Researcher: What surface does this minibinder cover on HCS1, the chloroplastic biotin–protein ligase 1 of Arabidopsis thaliana?

The target is: AMESDASCSLVLCGKSSVETEVAKGLKNKNSLKLPDNTKVSLILESEAKNLVKDDDNSFNLSLFMNSIITHRFGRFLIWSPRLSSTHDVVSHNFSELPVGSVCVTDIQFKGRGRTKNVWESPKGCLMYSFTLEMEDGRVVPLIQYVVSLAVTEAVKDVCDKKGLPYIDVKIKWPNDLYVNGLKVGGILCTSTYRSKKFNVSVGVGLNVDNGQPTTCLNAVLKGMAPESNLLKREEILGAFFHKFEKFFDLFMDQGFKSLEELYYRTWLHSEQRVIVEDKVEDQVVQNVVTIQGLTSSGYLLAVGDDNQMYELHPDGNSFDFFKGLVRRKI

The 94-residue starting binder is: STIKIRFKIELMLMELEFEITVSDPEELAEIFRYLFEFAEGHGADELELEVTVSDPELAKEIAELLLKLLEEAGAKDVKVEITDGEVTVRARLF

Modeller: It covers a strand edge around target Ser191 and Tyr193, and a largely hydrophobic patch including Val140, Pro141 and Phe198. The binder's second strand pairs with that edge, the preceding loop presents Met12 and Met14, and its first helix lies alongside. Residues numbered above 100 are all the target's.

All structures and effects on binding here are computed, not measured. Each variant is compared with the template, the best design so far.

Researcher: What does Leu11Pro/Tyr34Trp do to binding?

Modeller: It greatly strengthens predicted binding, and this variant becomes the template. Loop residue Pro11 keeps leucine's contact with target Pro141. On the helix, Trp34 reaches target Tyr193, where tyrosine had no stable partner. Proline may stiffen the loop and the larger ring may bury more surface, but their contributions aren't separated here.

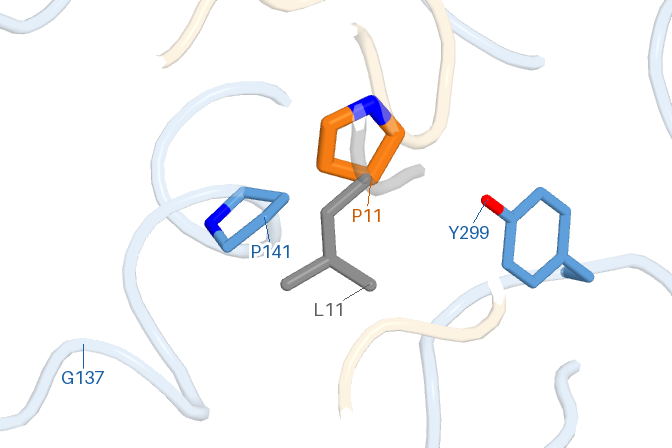
Leu11Pro, with the old side chain gray, the new one orange, and target Gly137, Pro141 and Tyr299 blue. Only one of the repeated predictions is pictured each time, with dashes for its possible hydrogen bonds; some don't hold up in repeat predictions, and the text doesn't count them.

Researcher: Does Pro11Leu/Phe18Tyr make this a better binder?

Modeller: No, a far worse one in the prediction. In the template, Pro11 meets target Pro141, and strand residue Phe18 rests against Tyr193 and Phe198. The variant has no reliable placement. Burying a hydroxyl could be costly, but so could losing the proline.

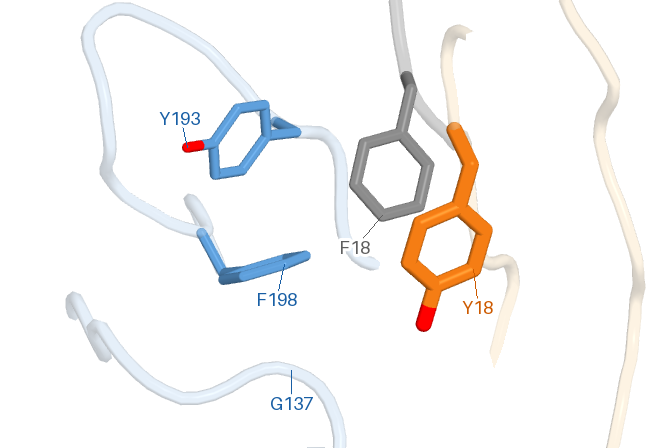
Phe18Tyr beside target Gly137, Tyr193 and Phe198.

Researcher: Is Leu13Lys harmful or helpful?

Modeller: Very harmful, the predictions suggest. Leu13, in the binder's loop, lies against target Pro174 and Pro314, and with lysine no convincing complex emerges. Those nonpolar rings probably offer a charged side chain little compensation for leaving water.

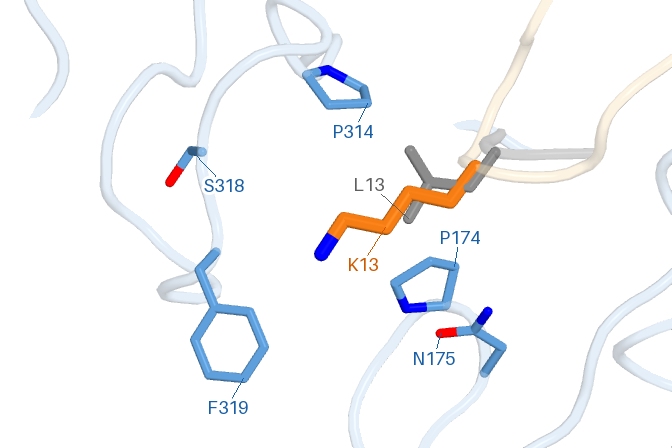
Leu13Lys near target Pro174, Asn175 and Pro314.

Researcher: What does Phe18Met do to binding?

Modeller: It sharply weakens predicted binding. Phenylalanine contacts target Tyr193 and Phe198, whereas methionine leaves the binder's position uncertain. Though hydrophobic, a flexible chain may be a poor replacement for a flat ring among aromatic neighbours.

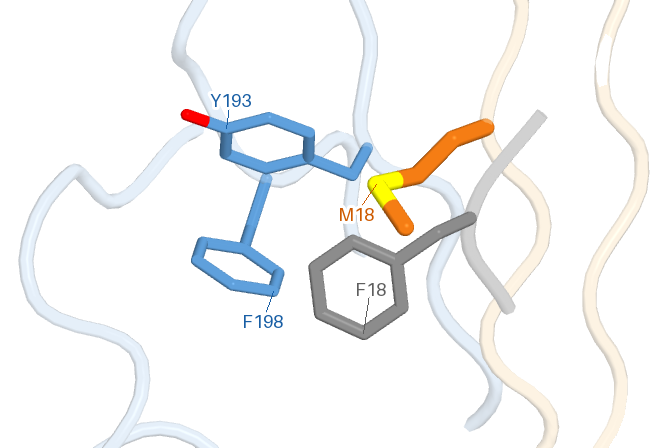
Phe18Met with target Tyr193 and Phe198.

Researcher: Does Trp34Met improve the binder?

Modeller: No, it is modelled as much worse. Trp34 leans on target Tyr193. Met34 touches Gly137, Tyr193 and Phe198, but the binder sits differently, so extra neighbours need not mean a better fit. The broad indole ring may help hold the template's orientation.

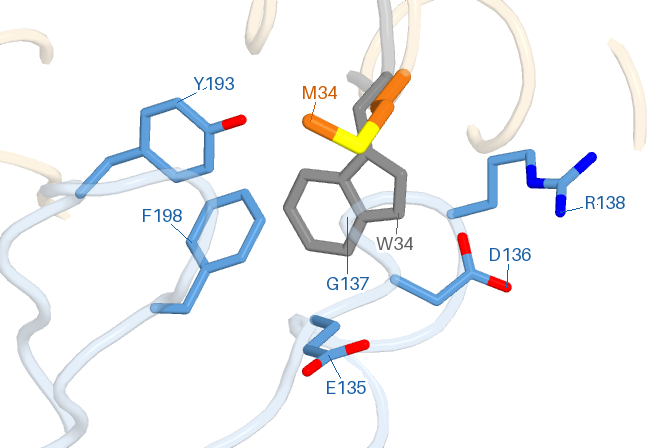
Trp34Met, with the old binder laid onto the new pose, near target Gly137, Tyr193 and Phe198.

Researcher: Is Pro11Leu/Met14Leu harmful or helpful?

Modeller: Severely harmful, by prediction. Pro11 normally meets target Pro141, while Met14 reaches from the loop into a pocket including Val140, Ile143 and Cys189. The variant cannot be placed with confidence. Branched leucine may fit that pocket poorly, though the proline is lost too.

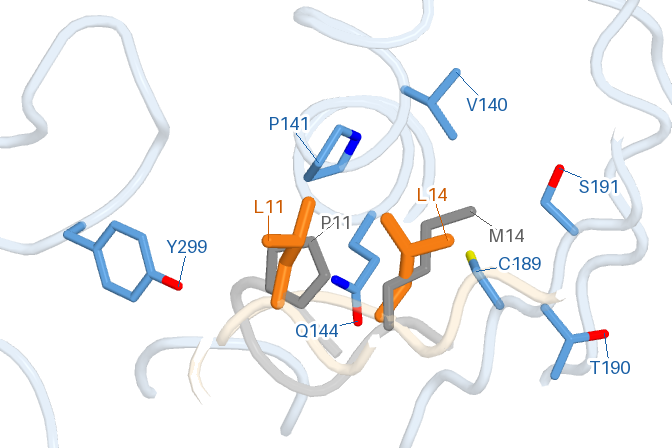
Pro11Leu/Met14Leu with target Val140, Pro141, Cys189 and Tyr299.

Researcher: What does Leu16Ile/Gly41Met do to binding?

Modeller: It strengthens computed binding, and both substitutions join the template. Leu16 only grazes the target, whereas Ile16 settles against Ser191 and Phe198. Gly41 brushes target Ser297, while Met41 reaches Arg138. Isoleucine suits a strand, and methionine suits a helix better than glycine does, so either could help through shape or contact.

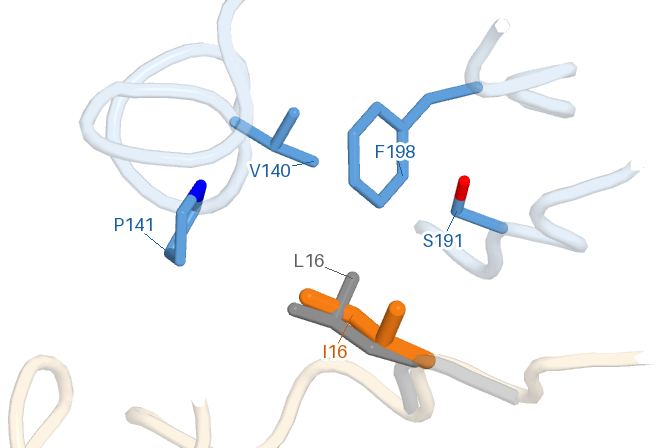
Leu16Ile among target Val140, Pro141, Ser191 and Phe198.

Researcher: Does Phe38Met make it a better binder?

Modeller: No, it is predicted to be about the same, so the template keeps Phe38. Methionine at this helix position retains target Gly137 but gives up Phe198, suggesting that this ring contact is dispensable.

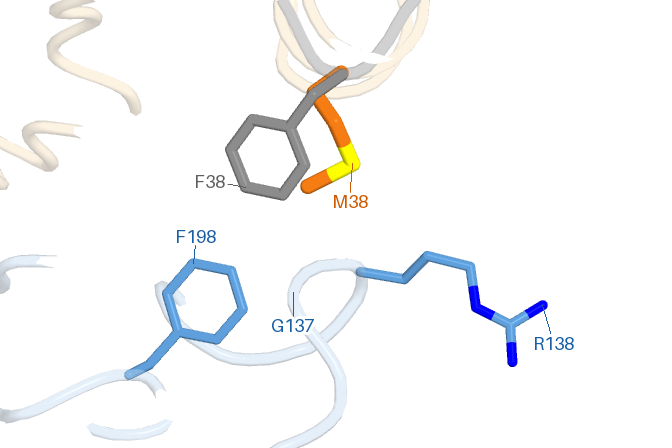
Phe38Met near target Gly137, Arg138 and Phe198.

Researcher: Is Phe18Ile harmful or helpful?

Modeller: Harmful, according to the model. Isoleucine keeps target Tyr193 but loses Phe198, and binder Trp34 also loses Tyr193. A new salt bridge from binder Glu10 to target Lys116 apparently doesn't compensate. Isoleucine may be too short to span both rings.

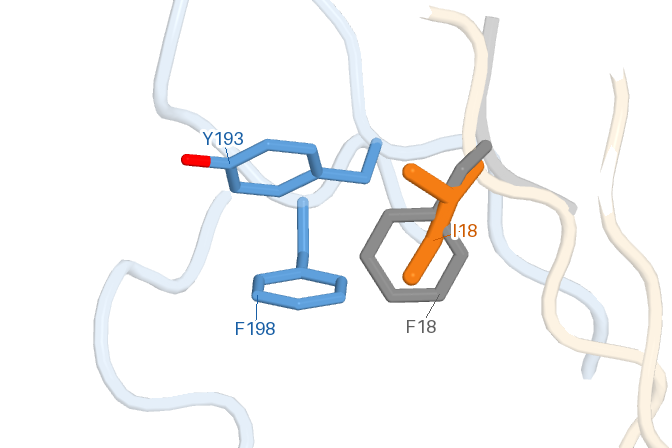
Phe18Ile beside target Tyr193 and Phe198.

Researcher: What does Phe38Leu do to binding?

Modeller: It strengthens predicted binding, and Leu38 enters the template. Leucine stays against target Gly137 and trades Phe198 for Arg138. Methionine also drops Phe198, without that new contact or any benefit, so leucine's compact, branched shape may fit this target loop better.

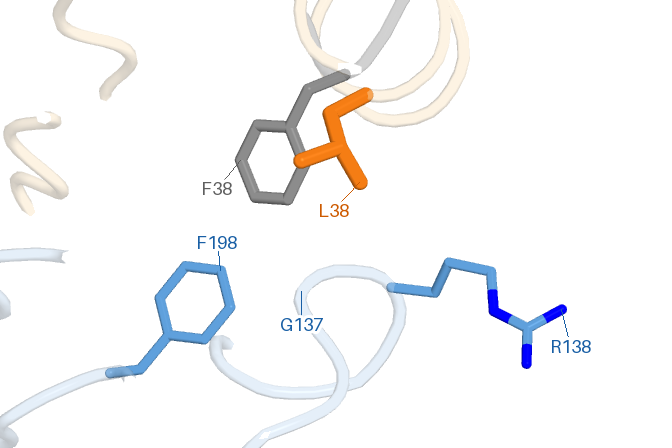
Phe38Leu with target Gly137, Arg138 and Phe198.

Researcher: Does Pro11Trp/Ile16Phe give a better binder?

Modeller: No, a far worse one is predicted. Trp11 keeps target Pro141 and adds Gly137, Arg138 and a hydrogen bond to Tyr299. Phe16 adds Pro141 to isoleucine's contacts. However, binder Met12 loses its backbone hydrogen bond to Tyr299, and Met14 loses Ile143 and Val200. The added bulk may lift the loop from its seat.

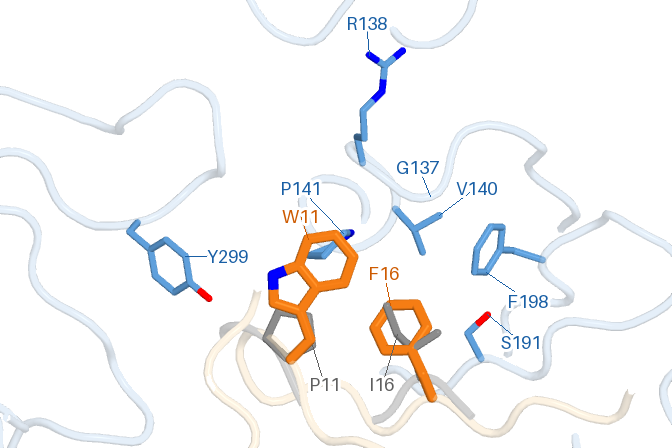
Pro11Trp/Ile16Phe among target Arg138, Pro141, Phe198 and Tyr299.

Researcher: Is Met14Ala/Glu17Phe harmful or helpful?

Modeller: It is expected to be very harmful. Met14 contacts much of the target pocket, including Val140, Ile143 and Val200, while alanine touches only Pro141 and Cys189. Phe17 preserves glutamate's backbone hydrogen bonds to target Ser191 and Tyr193. An emptied pocket seems the likelier cause, though neither substitution appears alone.

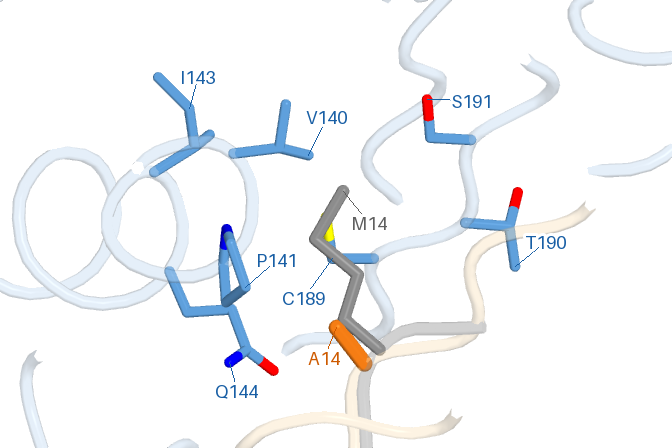
Met14Ala with target Val140, Pro141, Ile143 and Cys189.

Researcher: What does Glu19Thr/Trp34Glu do to binding?

Modeller: It greatly weakens modelled binding, leaving no dependable pose. In the template, strand residue Glu19 forms a salt bridge with target Arg194, and Trp34 covers Tyr193 and Phe198. Threonine cannot supply that charge, and glutamate would put one beside the rings. Either could be responsible.

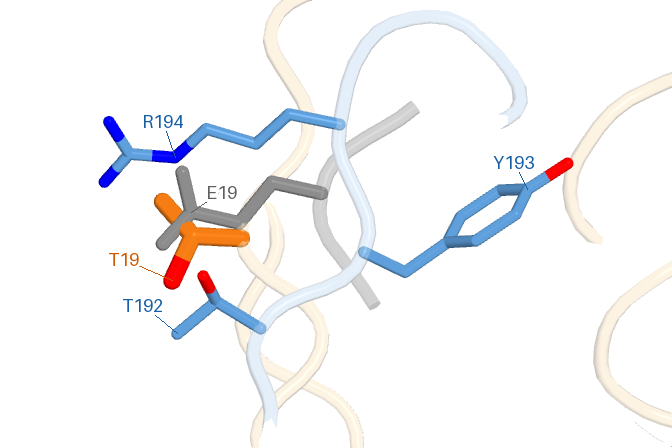
Glu19Thr beside target Thr192, Tyr193 and Arg194.

Researcher: Does Gly43Ala make this a better binder?

Modeller: No, a much worse one, by prediction. Gly43, in the loop after the helix, hydrogen-bonds through its backbone to target Arg328. Alanine touches His313 instead, and binder Met12 loses Tyr145 and its hydrogen bond to Tyr299. Glycine may permit a turn that alanine strains, disturbing the neighbouring loop.

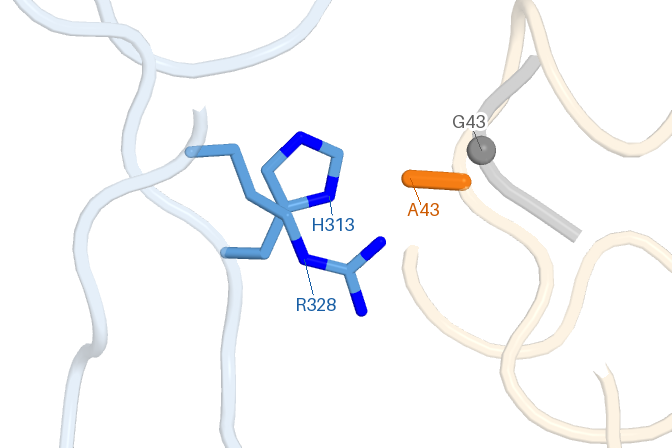
Gly43Ala near target His313 and Arg328.

Researcher: Which design ranks highest overall?

Modeller: The one carrying Leu11Pro/Leu16Ile/Tyr34Trp/Phe38Leu/Gly41Met, predicted to bind far better than the start.

Its sequence is: STIKIRFKIEPMLMEIEFEITVSDPEELAEIFRWLFELAEMHGADELELEVTVSDPELAKEIAELLLKLLEEAGAKDVKVEITDGEVTVRARLF

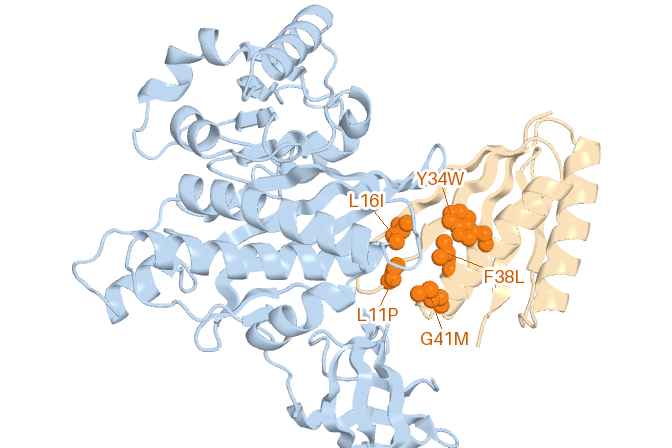
The whole final complex, with the target pale blue, the binder pale orange and side chains that differ from the start as orange spheres.

Researcher: What does this target want from a binder?

Modeller: The predictions favor a strand paired with target Ser191 and Tyr193 through the backbones of binder residues 15, 17 and 19, with Glu19 facing Arg194. In the preceding loop, they favor Met12 against target Tyr145 and Tyr299, nonpolar Leu13, and long, unbranched Met14 in the pocket. Target Tyr193 and Phe198 suit the rings of Phe18 and Trp34, while position 38 does best with leucine and 43 with glycine. Pro11, Ile16 and Met41 belong to the favored set, though, like Met14 and Glu19, they are judged only through paired substitutions.

The predictions argue against lysine at 13, nonaromatic replacements at 18 or 34, and large rings at both 11 and 16. Extra contacts appear to be a poor trade when they unseat Met12 and Met14.